Nanobody recognition of a DUF1871 family protein

A largely helical surface that mixes acidic, polar and nonpolar side chains poses a problem of balance: a binder must cover the nonpolar patches while compensating the polar groups for the water it displaces. Here the surface belongs to a DUF1871 family protein from Macrococcus, and the binder is a nanobody of 125 residues. All structures and binding effects described are predicted by computation, not measured in a laboratory.

Target sequence: MNAAFNIELYKLLADWNPMDFEDKTMADQEIYDCMDIIHQKKEREETIHDIQSVYQYAFDKAPAYDEVARILNQVEQLNQTCEI

Starting nanobody: EVQLVESGGGLVQPGGSLRLSCAASGFDFKISALSWVRQAPGKGLEWVATIEPIRNKTYYVDSVKGRFTISRDNAKKSLYLQMNSLRAEDTAVYYCARVVKRRTALGDTPVIAHRGQGTLVTVSS

Predicted complex (target, then binder):
């Protein structure tokens, strides 16, 4: 895996903070789980549902489908800039 | 409204097999973590197995490893427990459950958000 990409991916997911925690480290395990899901490069719809699943299991609340879709667009932009 | 309906329980001899089913509705099944829990006569609830929605990762209590298999079918919104090599100590009411984490200072523990009414499994000669 590209180390620079993973650093930026973590920052992106932590800044996203869909559960709106004051202490963003409250979701670190879930962020790493989401990073693993993204690295599996499954179909977009499956990836969105898997990310929702991380938050649903952890907090009994999931980000909306469209919200996850928007974050994945930002991940794709990051992927293009970090490919080098 | 959340519903979880277990079926497939019955009387079986030691060494036998049984397959439990759970029909689910009223929640987003494919993004939910699901468990089987059981209650033996006169005892508290015991966790048996969990299947996460991601990677189909499964976890089992040590006493059932190698004998029980948890699985799910998202299209049918159904959870299953295949029980092989059954023993008298497996006798219990088995419940299908939607589970969530509870994060504590000691770590994460699954807690039951919803469960069904259960299905009785009796293992006896």
């Amino acid at each position: 895996m590209n180390a620079a990409f993973n650093i930026e991916l973590y920052k992106l997911l932590a800044d996203w903070n869909p559960m709106d925690f004051e202490d963003k480290t409250m979701a670190d395990q879930e962020i790493y789980d989401c990073m693993d899901i993204i690295h599996q490069k499954k179909e977009r719809e499956e990836t969105i549902h898997d990310i929702q699943s991380v938050y649903q299991y952890a907090f009994d609340k999931a980000p909306a489908y469209d919200e996850v879709a928007r974050i994945l667009n930002q991940v794709e932009q990051l992927n293009q800039t970090c490919e080098i | 409204e959340v519903q979880l309906v277990e079926s497939g329980g019955g009387l079986v001899q030691p060494g036998g097999s049984l397959r439990l089913s759970c029909a689910a509705s009223g929640f987003d099944f494919k993004i939910s973590a699901l468990s089987w829990v059981r209650q033996a006569p006169g005892k508290g609830l015991e966790w048996v197995a969990t299947i996460e929605p991601i990677r189909n990762k499964t976890y089992y209590v040590d006493s059932v490893k190698g004998r029980f298999t948890i699985s799910r079918d998202n299209a049918k919104k159904s959870l299953y427990l295949q029980m092989n090599s059954l023993r008298a100590e497996d006798t219990a009411v088995y419940y299908c459950a939607r589970v969530v984490k509870r994060r504590t200072a000691l770590g994460d523990t699954p807690v039951i958000a919803h469960r069904g009414q259960g299905t009785l499994v009796t293992v006896s000669s």

Numbering runs sequentially along each chain and follows no antibody scheme. At the start, the nanobody's first binding loop, CDR1, lies along the target helix from H49 to Y57. CDR2 meets the same helix, and CDR3 reaches target M26, E30, Y57, A58 and D60. Each candidate is made from, and compared with, the best design so far, called the parent.

1. Mutating K to R at position 30 and S to N at position 32 is predicted to strengthen binding greatly. In CDR1, R30 rests on target H49 as the lysine does, while N32 meets target Q56, where serine has no lasting contact. Binder I54 eases away from target S53. The amide's longer reach may help, but the two mutations are not tested separately. Both are carried forward.

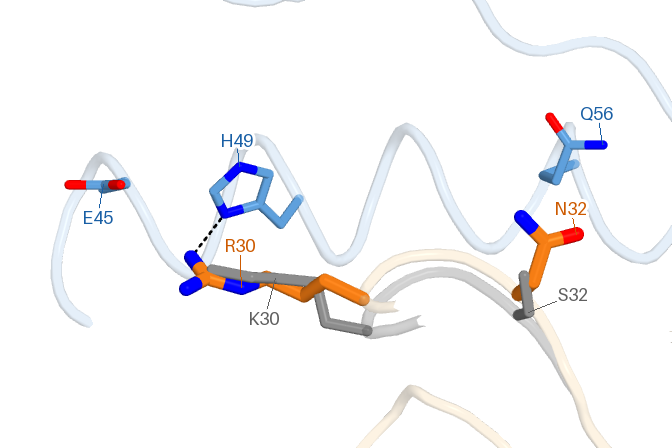
K to R at position 30 and S to N at position 32, with old side chains gray, new ones orange, and target E45, H49 and Q56 blue. In every panel, a dashed line is a polar contact in that particular model; the text follows the consensus of the predictions, so the two can differ.

2. With I to V at position 54 and R to K at position 98, the candidate underperforms in silico. In CDR2, isoleucine only grazes the target, whereas valine settles against target I37 and D50. In CDR3, lysine preserves arginine's salt bridge to target D60. These contacts do not explain the decline, and the parent stands.

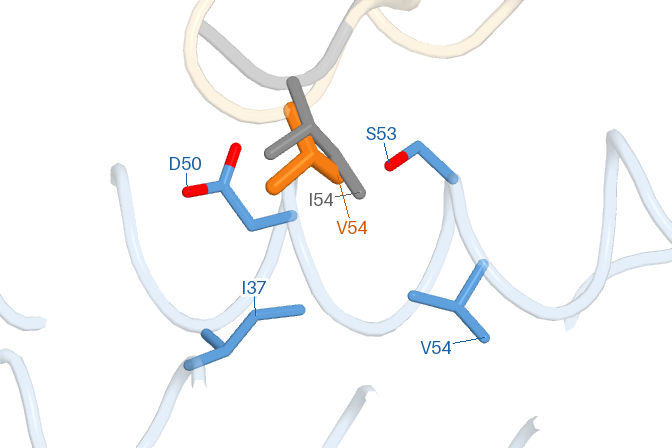
I to V at position 54, beside target I37, D50, S53 and V54.

3. The mutation R to N at position 55 increases predicted affinity. The CDR2 arginine merely brushes target Q40 and K42, but asparagine forms a hydrogen bond to K42. A neutral amide can accept a bond from lysine and avoids placing like charges together, which plausibly accounts for the gain. This candidate becomes the parent.

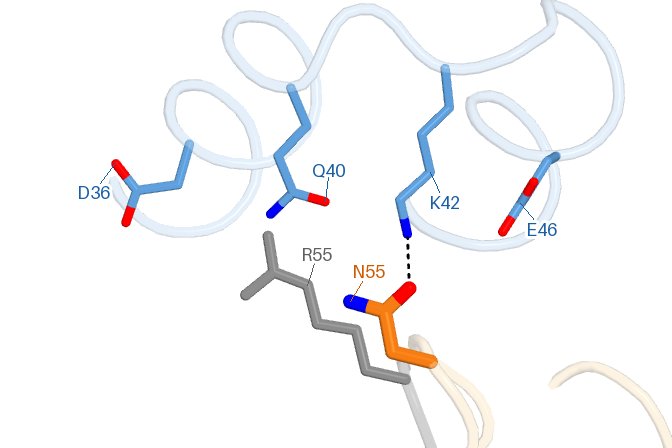
R to N at position 55, with target D36, Q40, K42 and E46.

4. Combining N to S at position 32 with K to R at position 101 sharply decreases predicted affinity. In the parent, N32 touches target Q56, while K101 in CDR3 pairs with target E30, lies against Y57 and A58, and shares a backbone hydrogen bond with Y57. The candidate cannot be placed reliably on the target. Reversing part of the first candidate may contribute, as may the bulkier arginine.

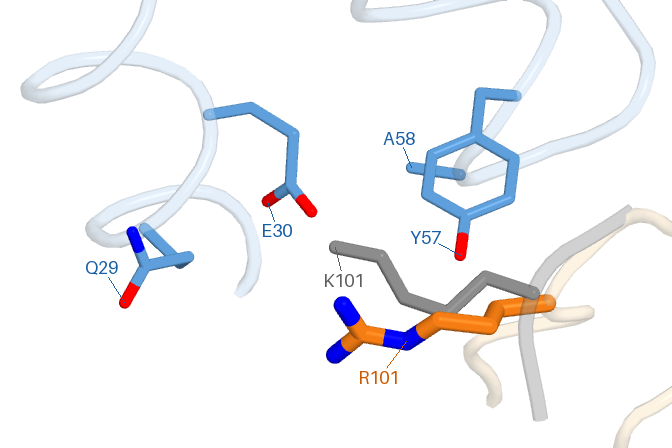
K to R at position 101, near target Q29, E30, Y57 and A58.

5. A candidate bearing I to L at position 31 and R to H at position 98 underperforms in silico by a wide margin. Binder I31 covers target H49, Q52, S53 and Q56. Leucine keeps most of this packing but meets S53 through a backbone hydrogen bond, and binder I54 regains contact with that serine. Histidine, shorter than arginine and usually neutral, scarcely reaches target D60. The lost salt bridge and the altered CDR1 fit could both contribute.

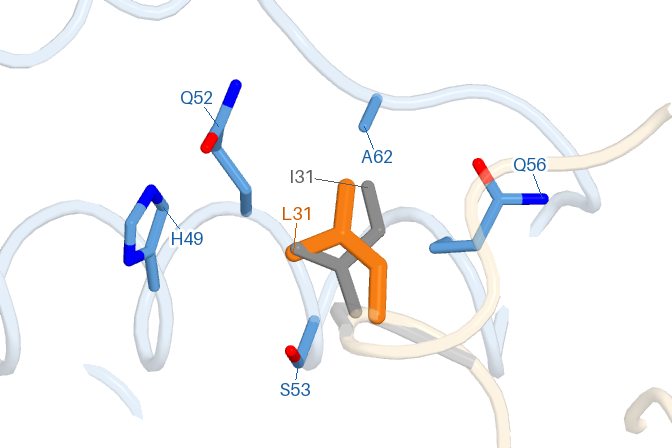
I to L at position 31, against target H49, Q52, S53 and Q56.

6. Changing I to S at position 31 and N to W at position 55 is predicted to weaken binding greatly. Serine hydrogen-bonds to target S53 but gives up H49, Q52 and Q56, and binder N32 also loses Q56. Tryptophan trades the bond to target K42 for one to Q40 and spreads over D36, I37 and Q40. Binder E52 and P53 gain target Y57, and binder I54 gains target S53. The added CDR2 contacts apparently cannot repay what is lost.

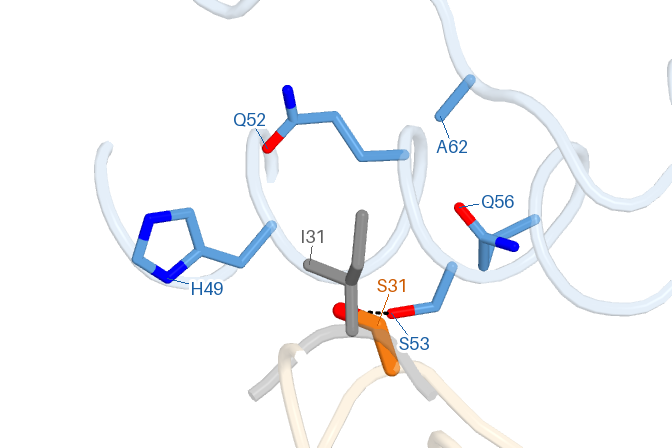
I to S at position 31, with target H49, Q52, S53 and Q56.

7. On mutation of R to F at position 30, predicted affinity decreases. Either side chain lies against target H49, and binder I54 picks up target S53, so no lost contact explains the result. One possibility is that a positive charge suits the acidic surroundings of H49 better than a neutral ring. The parent keeps R30.

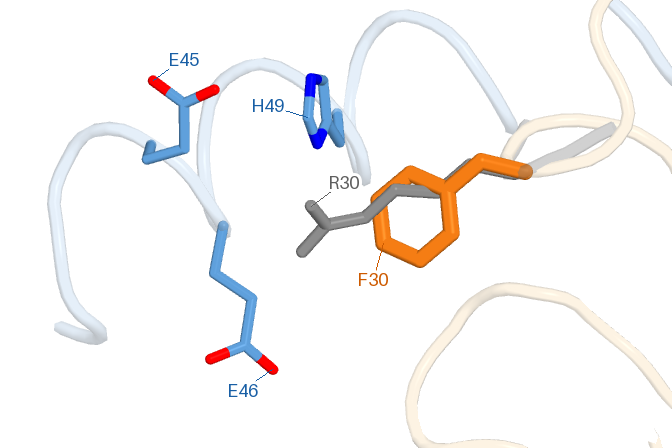
R to F at position 30, near target E45, E46 and H49.

8. Together, I to M at position 31 and R to E at position 98 cause a large fall in predicted affinity. No dependable bound arrangement emerges to compare with the parent's I31 packing and R98 salt bridge. Glutamate would face target D60 with a like charge, so repulsion is a reasonable inference, although the flexible methionine may also fit the helix less well.

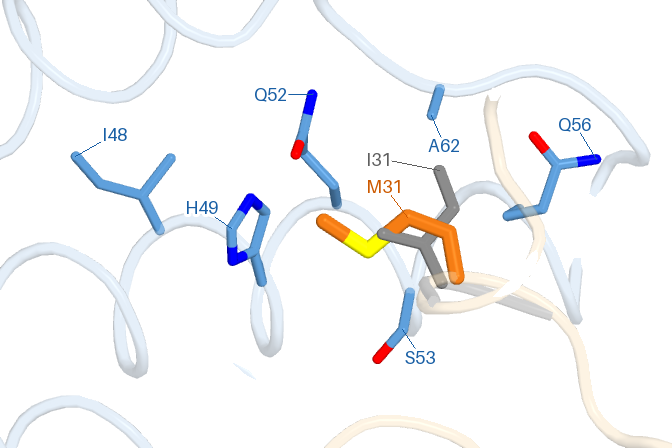
I to M at position 31, with the candidate laid onto the parent's pose beside target H49, Q52, S53 and Q56.

9. The candidate with I to Q at position 31 and P to Y at position 110 underperforms heavily in silico. In the parent, I31 sits on the target helix and P110 in CDR3 just skims target Y57. The candidate adopts a different orientation, in which neither new residue holds a stable contact. A polar replacement for I31 may unseat CDR1, and removing proline may reshape CDR3.

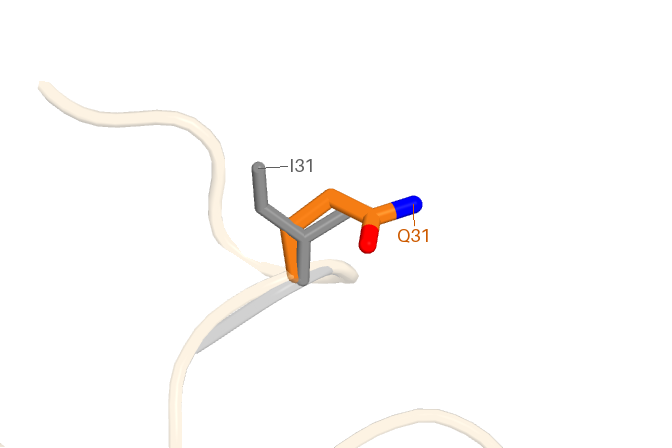
I to Q at position 31, with the parent laid onto the candidate's pose and no target residue near enough to draw.

10. The single mutation V to W at position 99 is predicted to weaken binding severely. This CDR3 valine makes only glancing contact with target Y57, and the tryptophan variant has no trustworthy placement. The large indole may crowd the interface or distort the loop between binder R98 and V100. A residue with little direct contact can still be hard to replace.

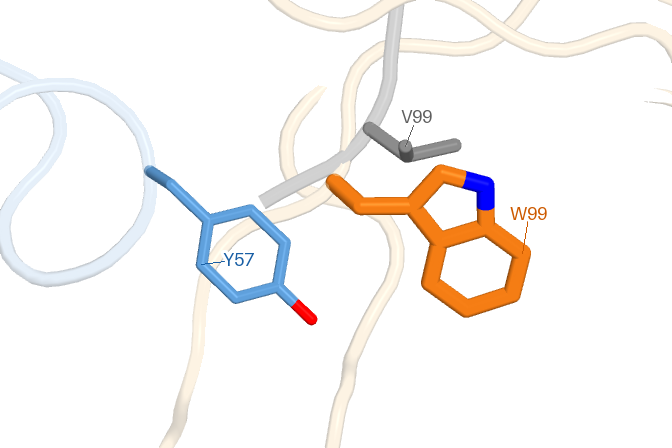
V to W at position 99, next to target Y57.

11. Mutating V to A at position 100 decreases predicted affinity. Alanine still touches target D60, as valine does, but the neighbouring binder K101 loses its salt bridge to target E30. Valine may therefore help hold CDR3 in shape, besides offering more surface for packing. The parent is retained.

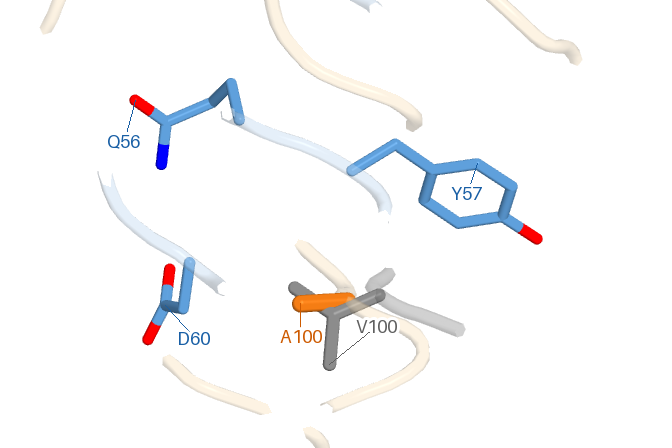
V to A at position 100, with target Q56, Y57 and D60.

12. With K to I at position 101, predicted affinity drops steeply. Lysine contributes a salt bridge to target E30, packing against Y57 and A58, and a backbone hydrogen bond to Y57, whereas isoleucine yields no reliable complex. The charge is gone, but shape may matter too: a side chain that branches beside the backbone could hinder the close approach of the two main chains.

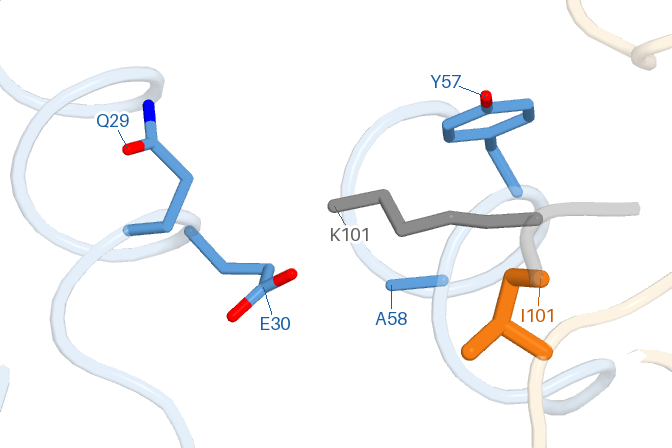
K to I at position 101, beside target Q29, E30, Y57 and A58.

13. Changing R to S at position 98 is predicted to weaken binding. The salt bridge to target D60 disappears, and the short serine finds no lasting partner. This isolated mutation supports a real contribution from arginine. The decline is smaller than in candidates 5 and 8, which suggests that losing the bridge is only part of their penalty.

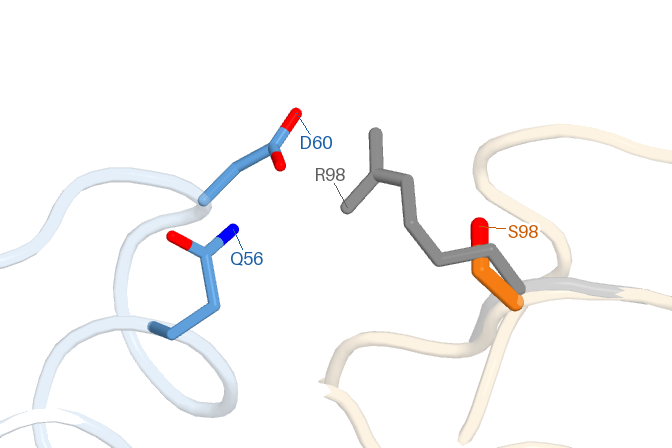
R to S at position 98, near target Q56 and D60.

14. A candidate combining E to M at position 52 with K to N at position 101 outperforms the parent in silico. In CDR2, the parent's glutamate has no persistent contact, whereas methionine lies against target Y57, a suitable partner for its nonpolar, sulfur-containing chain. N101 gives up target E30 and A58 but keeps the packing and backbone hydrogen bond with Y57. A charge at position 101 is thus dispensable in this setting, though neither mutation can be credited alone. Both pass into the new parent.

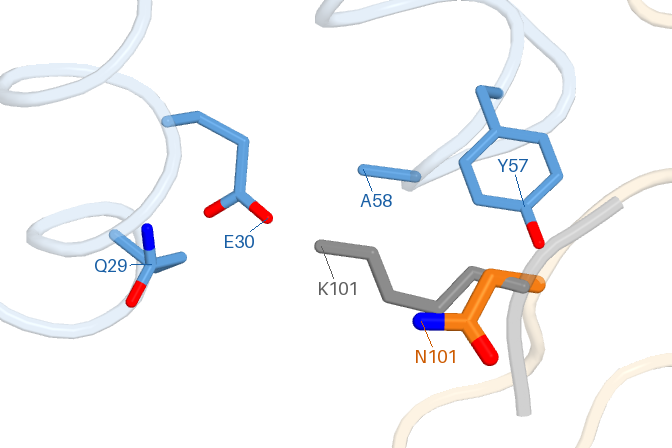
K to N at position 101, with target Q29, E30, Y57 and A58.

15. The mutations I to Y at position 54 and N to M at position 101 decrease predicted affinity. Tyrosine retains contact with target I37 and D50 and adds target V54. Methionine preserves the interactions with target Y57 and adds A58. Binder N55, however, loses its hydrogen bond to target K42, perhaps displaced by the adjacent ring, and this may outweigh the extra packing. Neither mutation is kept.

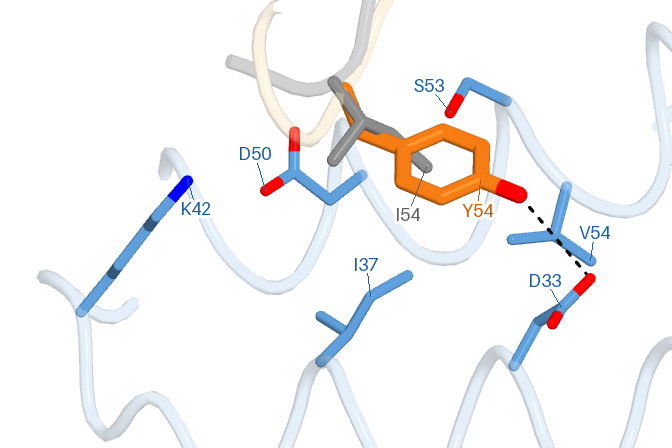
I to Y at position 54, among target I37, K42, D50 and V54.

16. With N to E at position 32 and R to Y at position 103, the candidate underperforms in silico. Glutamate stays against target Q56 and adds a hydrogen bond to it. In CDR3, tyrosine replaces the salt bridge to target E30 with a hydrogen bond and touches target A58, while binder I54 loses target I37. Both mutations make the binder more negative, which may suit this acidic site poorly. The parent is unchanged.

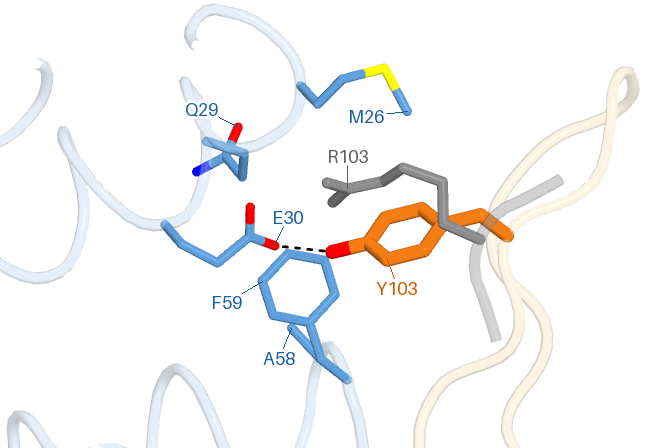
R to Y at position 103, near target M26, E30 and A58.

The best design overall is candidate 14, which is predicted to bind far more strongly than the start. It carries K to R at position 30, S to N at position 32, E to M at position 52, R to N at position 55 and K to N at position 101. Its interface is modelled with confidence, and in this complex binder R30 also forms a salt bridge with target D50, while binder N55 hydrogen-bonds to both target Q40 and K42.

Final nanobody: EVQLVESGGGLVQPGGSLRLSCAASGFDFRINALSWVRQAPGKGLEWVATIMPINNKTYYVDSVKGRFTISRDNAKKSLYLQMNSLRAEDTAVYYCARVVNRRTALGDTPVIAHRGQGTLVTVSS

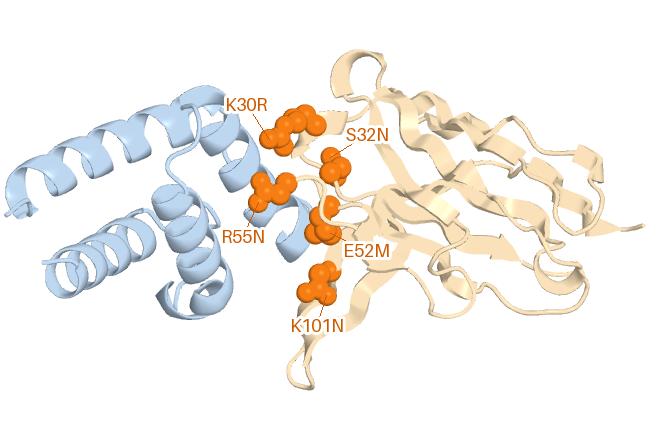
The whole final complex, with the target pale blue, the binder pale orange and the side chains that differ from the start as orange spheres.

Against this target, the predictions favor nonpolar packing along the helix from H49 to Y57, bordered by amides and positive charges. Binder I31 covers the helix, A33 and M52 meet target Y57, and binder P53 and I54 rest on target S53, I37 and D50. Every candidate that replaces I31 fares far worse, although each also carries another mutation. Arginines at binder positions 30, 98 and 103 pair with target D50, D60 and E30, respectively. Asparagines serve at position 32 beside target Q56, at 55 beside target Q40 and K42, and at 101, where the backbone bonds to target Y57.

The predictions favor keeping valine at positions 99 and 100, and avoiding tryptophan at 99, isoleucine at 101 and the loss of arginine at 30 or 98. They also disfavor the candidates that gain packing through large CDR2 rings while giving up the hydrogen bond to target K42.